The target is UPF0102 protein SAMN05660964_00006, from Pseudomonadota.

Target sequence: MDNKPTAPHLQRGISTEQLACEHLQASGLHLLHQNYRLKMGEIDLIMRDGSIIVFVEVRYRKTRRYGGALHSIDPRKQARIIRTAQHYLQYRAPDAQARFDVVAVEGDNTILWIKNAFDTG

Starting minibinder sequence: MEKTYELNGVEMTEEQVREIKDAYQRLLKSGSEAEADRLFSAEAYRILGLDPNKNSKLYKRAFNALRERIKQAPNATPDQLMLGAAAQ

The predicted pose of the binder on its target:
Amino acid sequence: MDNKPTAPHLQRGISTEQLACEHLQASGLHLLHQNYRLKMGEIDLIMRDGSIIVFVEVRYRKTRRYGGALHSIDPRKQARIIRTAQHYLQYRAPDAQARFDVVAVEGDNTILWIKNAFDTG
Amino acid sequence: MEKTYELNGVEMTEEQVREIKDAYQRLLKSGSEAEADRLFSAEAYRILGLDPNKNSKLYKRAFNALRERIKQAPNATPDQLMLGAAAQ
Repeated sequence: MDNKPTAPHLQRGISTEQLACEHLQASGLHLLHQNYRLKMGEIDLIMRDGSIIVFVEVRYRKTRRYGGALHSIDPRKQARIIRTAQHYLQYRAPDAQARFDVVAVEGDNTILWIKNAFDTG
Repeated sequence: MEKTYELNGVEMTEEQVREIKDAYQRLLKSGSEAEADRLFSAEAYRILGLDPNKNSKLYKRAFNALRERIKQAPNATPDQLMLGAAAQ
């Protein structure tokens, strides 16, 4: 059974963002945008979960099951994500409810999806 | 909207993660690690309100992952358990 080569180019053929996107799609979410970028900030994935717009931060944790910092998104990055999301909502979905999720992908293909990962008030 | 964690397809609230960790730690204090490990899934099913007769392989993988994280980081908060083990 050699359907799963370990060559580096095959291991690098699927990005962390693509893995996260595929997981969310398999869970029923619909992709609206990837890498939505404005001057004020960037959002990795914008998805739709039914009537809710979901802004997703994707994180990769290479190897080891320990030692990671809690909440690796610092407050300044959170503020940029929130501001960018508000702009998206204003022009693309002004009446939509929204939430902010984090998807962390680990080297052993463990996927952690945190729904409502931070509160905008 | 409440923060929740989905580990390998199993959704849990912060309080449910805490309850599962606490239950496992009580089992460890009252018996051997091997016995606590055997009883872990039953506690997780009970706390999550899942039907143990649904012999789902998906749930088993998630519970095994959670148990191992608790072993590696017994003092971790729910966020630390889910986002990564606390630094030693």

All structures and binding outcomes here are computed predictions, not measurements.

## Trial 1: E2D/E11A

Introduced into the starting design, E2D/E11A produces essentially no net change in predicted binding. On the binder's second strand, Ala11 gives up the salt bridge from Glu11 to target Lys115. In the binder's opening loop, Asp2 gains a backbone hydrogen bond to target Asn116, which Glu2 only grazes, while neighboring Met1 loses its own bond there and its packing against target Arg99. Gains and losses may offset each other. The starting design remains the running best.

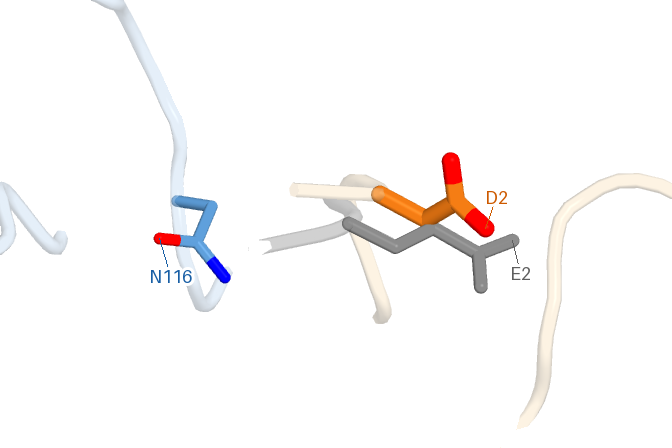
E2D beside target Asn116, with the old side chain gray, the new one orange and the target in blue. Dashes in these pictures mark polar contacts in a single prediction; some don't hold up in repeat predictions, and the text doesn't count them.

## Trial 2: E2F/E11F

Relative to the running best, E2F/E11F is predicted to bind far worse. The variant cannot be placed reliably on the target, so its contacts are unknown. Binder Phe11 cannot form a salt bridge with target Lys115, but neither can the alanine of trial 1, so the added aromatic bulk is a likelier cause.

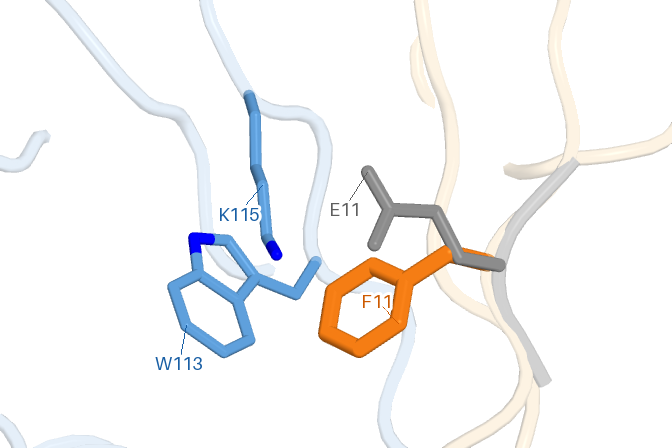
E11F near target Trp113 and Lys115, with the variant overlaid on the earlier design's pose.

## Trial 3: E6V/A76F

Introduce E6V/A76F and what you get is an improvement in predicted binding. On the binder's first strand, Val6 keeps the backbone pairing and packing that Glu6 has with target Trp113. It loses a hydrogen bond to target His23 and adds packing against target Lys115. Valine favors strands and plausibly suits the nonpolar surface of the tryptophan ring and lysine stem. Binder loop position 76 has no lasting contact before or after, and binder Ala85 loses its backbone bond to target Arg65. Neither edit is tested alone, and both are carried forward.

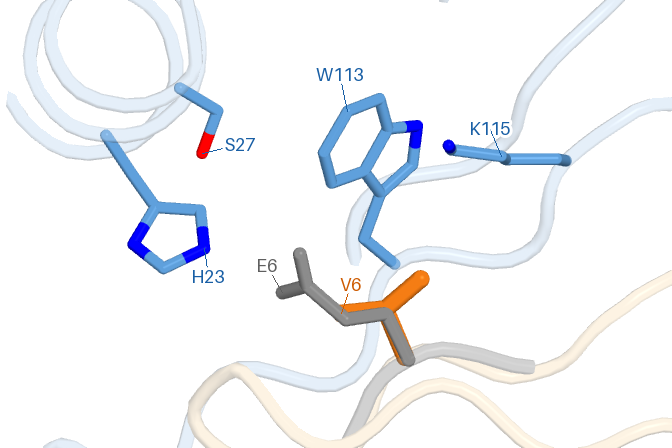
E6V among target His23, Ser27, Trp113 and Lys115.

## Trial 4: N8V/L83H

The N8V/L83H variant's predicted affinity, compared with that of the running best, is lower. Binder loop residue Asn8 rests against target Thr110 and hydrogen-bonds to the backbone of target Ile111, whereas Val8 only brushes them. On the binder's fourth helix, His83 keeps the contact of Leu83 with target Ile114 but loses those with target Leu70, His71 and Arg61. A polar ring may fit poorly between the nonpolar side chains here, though either edit could be responsible.

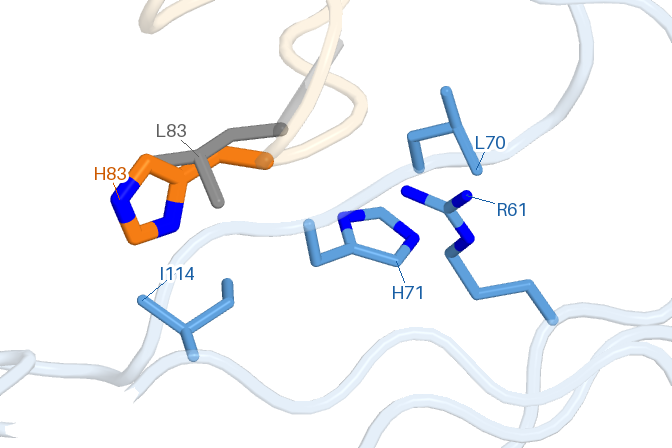
L83H with target Arg61, Leu70, His71 and Ile114.

## Trial 5: V6I/A85T

What is modeled in this case is V6I/A85T, and it appears to impair binding. Binder Ile6 makes the same contacts as Val6. On the fourth helix, binder Thr85 forms a backbone hydrogen bond with target Gly67, which Ala85 hardly reaches. Binder Arg69 and Gln72 gain contacts with target Tyr66, while binder Glu11 stops packing against target Lys115. These changes do not clearly explain the decline.

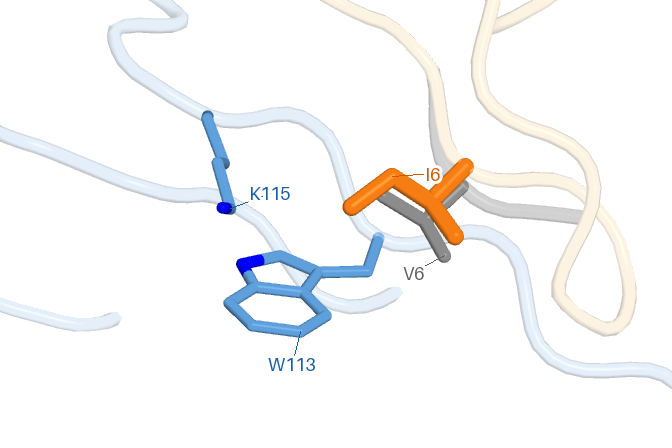
V6I against target Trp113 and Lys115.

## Trial 6: Q25M/T77S

With Q25M/T77S, this binder is predicted to grip the target better. Binder position 25 lies in the first helix and position 77 in the loop before the fourth. Neither holds a persistent contact with the target before or after, so the contacts leave the gain unexplained, although an effect on the binder's own fold is possible. Both edits join the running best.

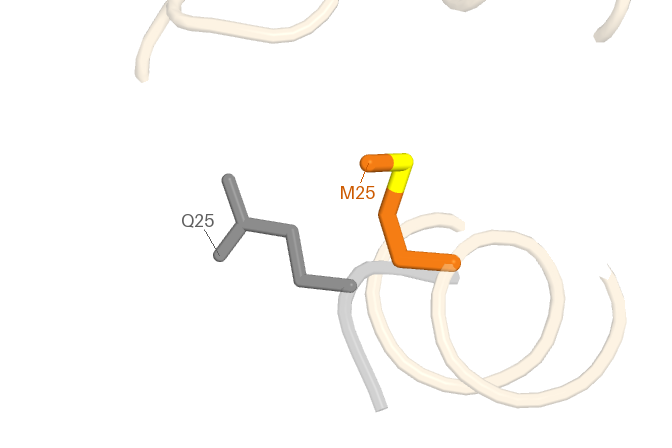
Q25M, with no target residue near enough to draw.

## Trial 7: Q72W/A85N

Introduced into the running best, Q72W/A85N produces a large loss in predicted binding. On the binder's third helix, Gln72 hydrogen-bonds to target Arg64 and has a backbone hydrogen bond with target Arg65. Trp72 merely lies against Arg65. Binder Asn85 loses the faint contacts of Ala85 with target Gly68 and Ala69, and binder Tyr5 comes off target Leu112. Trading polar bonds for a bulky ring may be part of the cost.

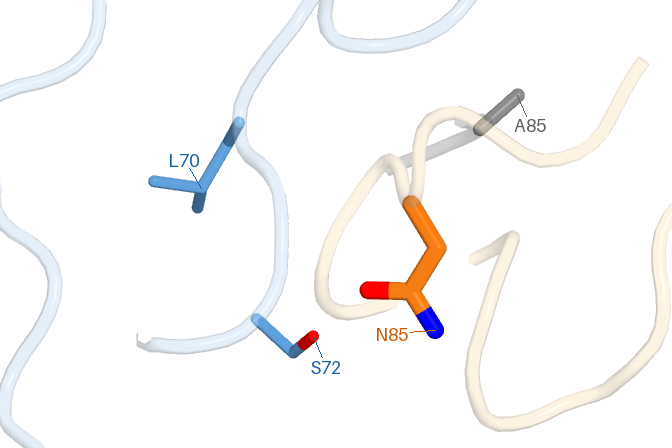
A85N near target Leu70 and Ser72, with the old binder overlaid on the new pose.

## Trial 8: L7K/L83Y

Relative to the running best, L7K/L83Y is expected to bind far worse. On the binder's first strand, Leu7 only skims the target, and Lys7 finds no stable partner. Binder Tyr83 loses all that Leu83 provides: packing against target Leu70 and Ile114, and backbone bonds with target Arg61 and Leu70. The binder moves, breaking the links from its Asn8 to target Ile111 and from its Arg69 to target Glu106. As in trial 4, a polar ring may be a poor substitute for leucine, though Lys7 could contribute.

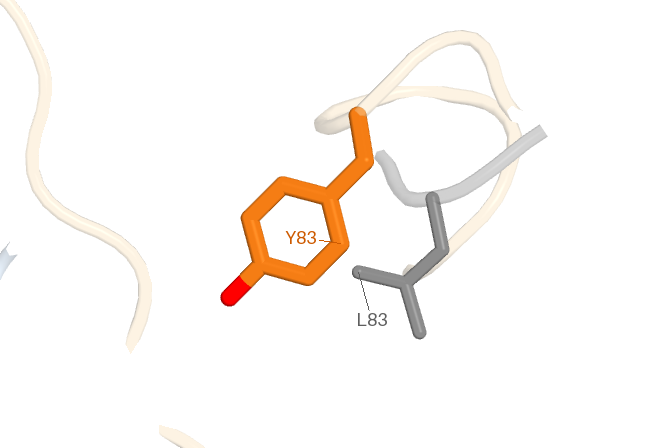
L83Y, with the old binder overlaid on the new pose and no target residue in drawing range.

## Trial 9: R69D/M82N

Introduce R69D/M82N and what you get is a steep decline in predicted binding. On the binder's third helix, Arg69 forms a salt bridge with target Glu106 but sits near the like charges of target Arg61 and Arg64. Asp69 pairs with Arg64 instead. On the fourth helix, binder Asn82 swaps the packing of Met82 against target Leu112 for a hydrogen bond to target Arg61. The binder repositions, and its Tyr5 and Glu11 stop packing against target Leu112 and Lys115, respectively. The new polar contacts apparently do not repay the lost packing.

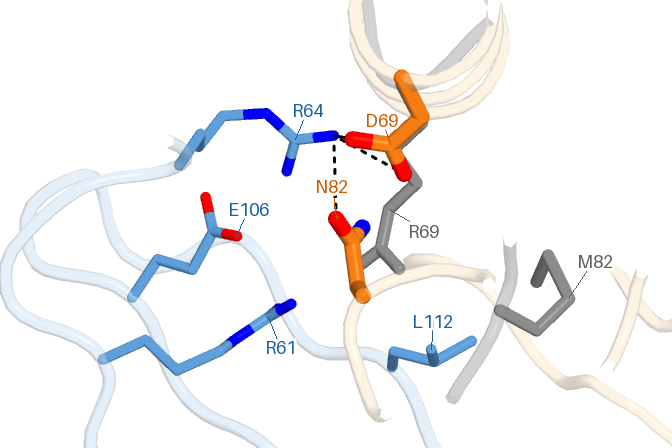
M82N and R69D with target Arg61, Arg64, Glu106 and Leu112, with the old binder overlaid on the new pose.

## Trial 10: N8H/E11D

The N8H/E11D variant's computed affinity is far lower than that of the running best. No dependable bound arrangement emerges, so only the old contacts offer clues. Binder His8 may not reproduce the hydrogen bonds from Asn8 to target Ile111, and binder Asp11 has less reach than Glu11 toward target Lys115.

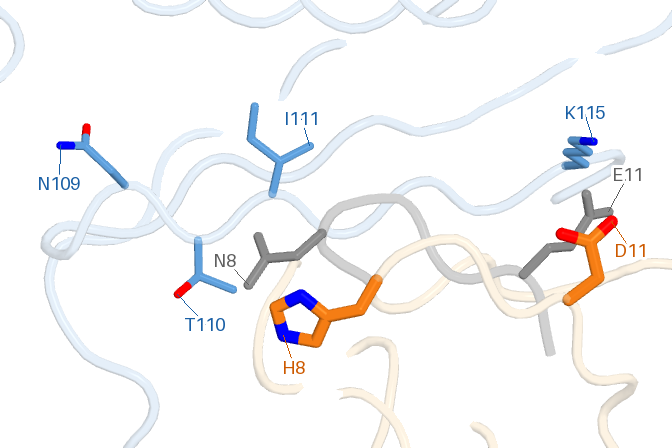
N8H and E11D with target Asn109, Thr110, Ile111 and Lys115.

## Trial 11: V6E/F76A

What is modeled here is V6E/F76A, and it appears to impair binding severely. The pair undoes trial 3. Binder Glu6 regains the hydrogen bond to target His23 but stops packing against target Lys115, and binder Ala76 lightly touches target Gly67. Binder Arg69, Gln80 and Ala85 pick up contacts along the target loop from Arg65 to Gly67, evidently without compensating. The result supports Val6 and Phe76 as a pair but does not separate them.

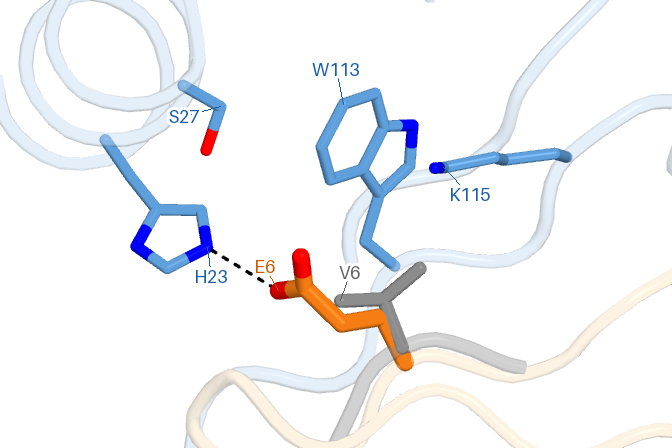
V6E among target His23, Ser27, Trp113 and Lys115.

## Trial 12: V6W/Q72Y

With V6W/Q72Y, this binder is predicted to grip the target far worse. Its placement is too uncertain to assign contacts. Tryptophan may be too large for the spot where binder Val6 meets target Trp113 and Lys115, and tyrosine may disrupt the bonds from binder Gln72 to target Arg64 and Arg65.

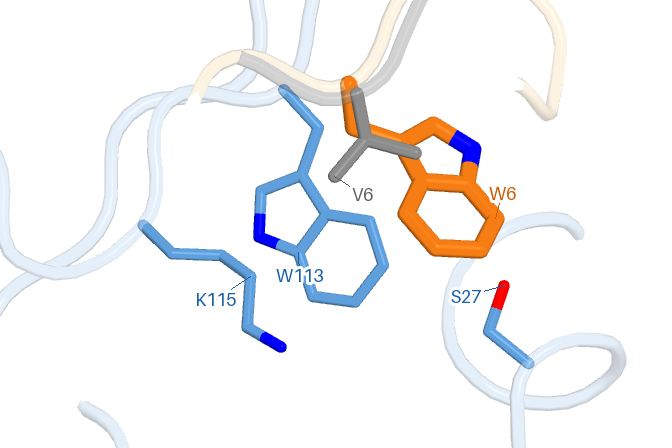
V6W with target Ser27, Trp113 and Lys115.

## Trial 13: R69L/Q80E

Introduced into the running best, R69L/Q80E produces a gain in predicted binding. Binder Leu69 gives up the salt bridge to target Glu106 and only grazes target Tyr66, but it removes a positive charge from beside target Arg61 and Arg64. Relief of that repulsion may help. Asp69 relieves it too, so the loss in trial 9 would then reflect the new negative charge or the accompanying M82N.

On the fourth helix, binder Glu80 skims target Gly67, Ala69 and Leu70, where Gln80 has no lasting contact. The binder settles differently, with its Asp79 against target Leu70 and its Leu83 moving from target Ile114 to Leu112, while its Asn8 loses the bonds to target Ile111. Either edit could drive this, and both are carried forward.

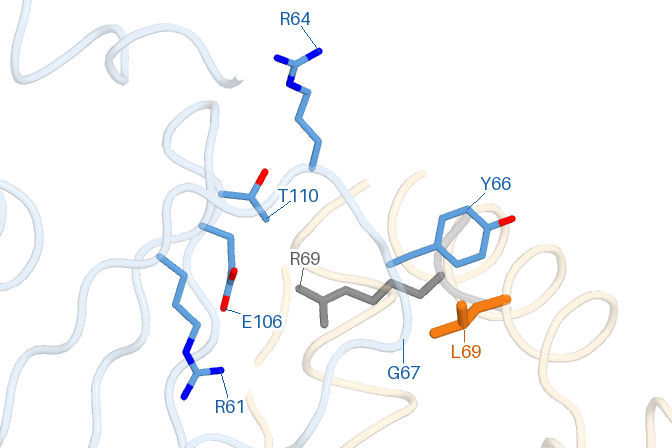
R69L with target Arg61, Arg64, Tyr66 and Glu106 among the surrounding residues.

## Trial 14: I20L/Y45S

Relative to the running best, I20L/Y45S is predicted to bind far worse. These positions, in the binder's first and second helices, have no steady hold on the target in either form. Yet the binder shifts: its Leu7 and Asn8 engage the target strand from Thr110 to Leu112, while its Asp79 and Leu83 leave target Leu70, and Leu83 also leaves target Leu112. Altered packing within the binder may displace the fourth helix.

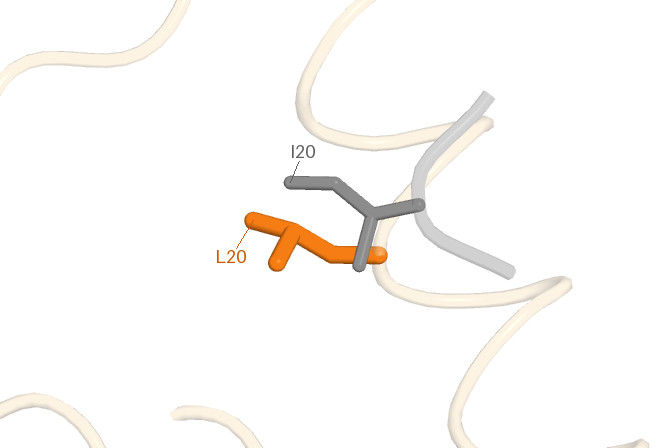
I20L, with no target residue close enough to show.

## Trial 15: K3F/V6L

Introduce K3F/V6L and what you get is a sharp decline in predicted binding. In the running best, binder loop residue Lys3 lies against target Ile114, and binder Val6 against target Trp113 and Lys115. The variant has no trustworthy placement to compare. Leucine lacks valine's strand-favoring branch next to the backbone, which may matter, but Phe3 could equally be the cause.

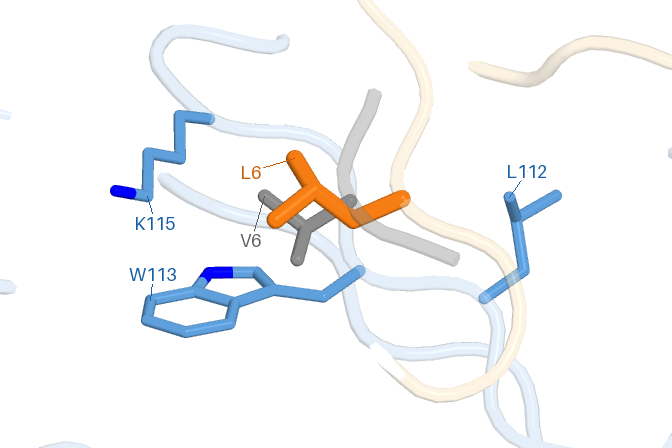
V6L with target Leu112, Trp113 and Lys115.

## Trial 16: I20L/S41R

The I20L/S41R variant's modeled affinity, compared with that of the running best, is far lower. Neither position, again in the binder's first and second helices, has a stable target contact before or after. The binder moves much as in trial 14: its Leu7 and Asn8 gain contacts, its Asp79 and Leu83 part from target Leu70, and its Met82 parts from target Leu112. The shared I20L is a suspect, but it is never tested alone.

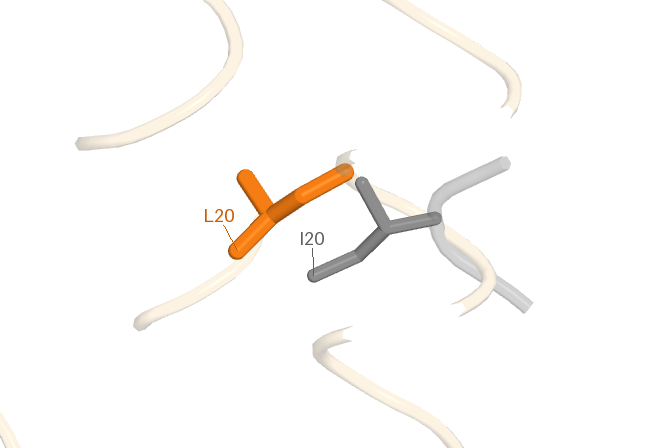
I20L, with no target residue within drawing distance.

## Trial 17: N64R/I70G

What is modeled in this case is N64R/I70G, and it appears to weaken binding greatly. Both positions lie in the binder's third helix and lack persistent target contacts in either form. Binder Asp79 loses its packing against target Leu70, which hardly explains so large a drop. Glycine tends to destabilize helices, so a loosened fold is plausible.

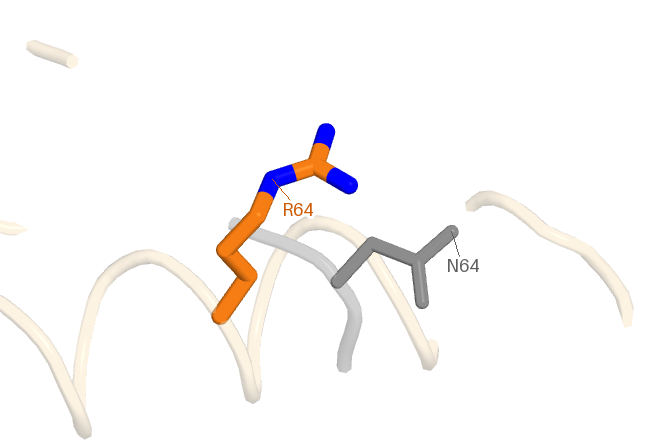
N64R, with no target residue near enough to appear.

## What the predictions favor

The overall best is the design from trial 13, carrying E6V/Q25M/R69L/F76 from A76F, together with T77S/Q80E. It is predicted to bind far better than the start, and its interface is modeled with confidence.

Final sequence: MEKTYVLNGVEMTEEQVREIKDAYMRLLKSGSEAEADRLFSAEAYRILGLDPNKNSKLYKRAFNALRELIKQAPNFSPDELMLGAAAQ

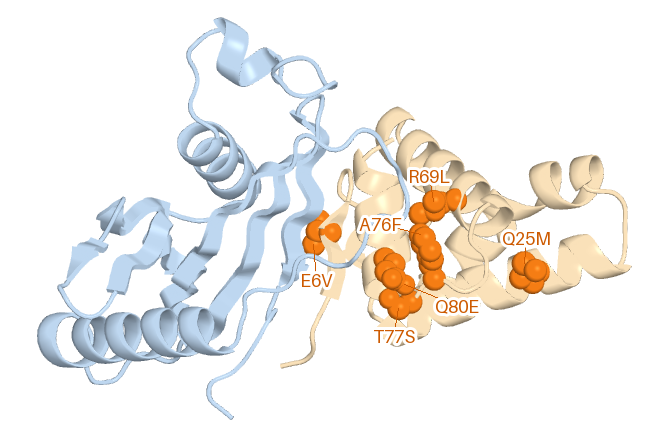
The whole final complex, with the target pale blue, the binder pale orange and the side chains that differ from the start as orange spheres.

The predictions favor a binder strand paired with the target's, with the backbones of binder Thr4 and Val6 bonded to target Lys115 and Trp113. Compact, nonpolar valine fares best at position 6, where variants carrying glutamate, isoleucine, leucine or tryptophan all do worse. Nearby, binder Met1 rests on target Arg99 and Asn116, and binder Lys3 and Tyr5 cover target Ile114. Binder Glu11 forms a salt bridge with target Lys115, though this appears dispensable.

They also favor flexible, nonpolar side chains on the binder's fourth helix, with Met82 and Leu83 against target Leu112, and Leu83 joined by Asp79 against target Leu70. In the final model, binder Gln72 hydrogen-bonds to target Tyr66, binder Phe76 lies on target Gly67, and binder position 69 is uncharged.

Changes to avoid in the binder include polar residues at 82 and 83, aromatic rings at 2, 11 and 72, and disturbance of supporting helix residues such as Ile20, Tyr45 and Ile70. Variants replacing binder Asn8 also do worse, although its bonds are absent from the final model. Because every trial pairs two edits, each preference at a single position remains an inference.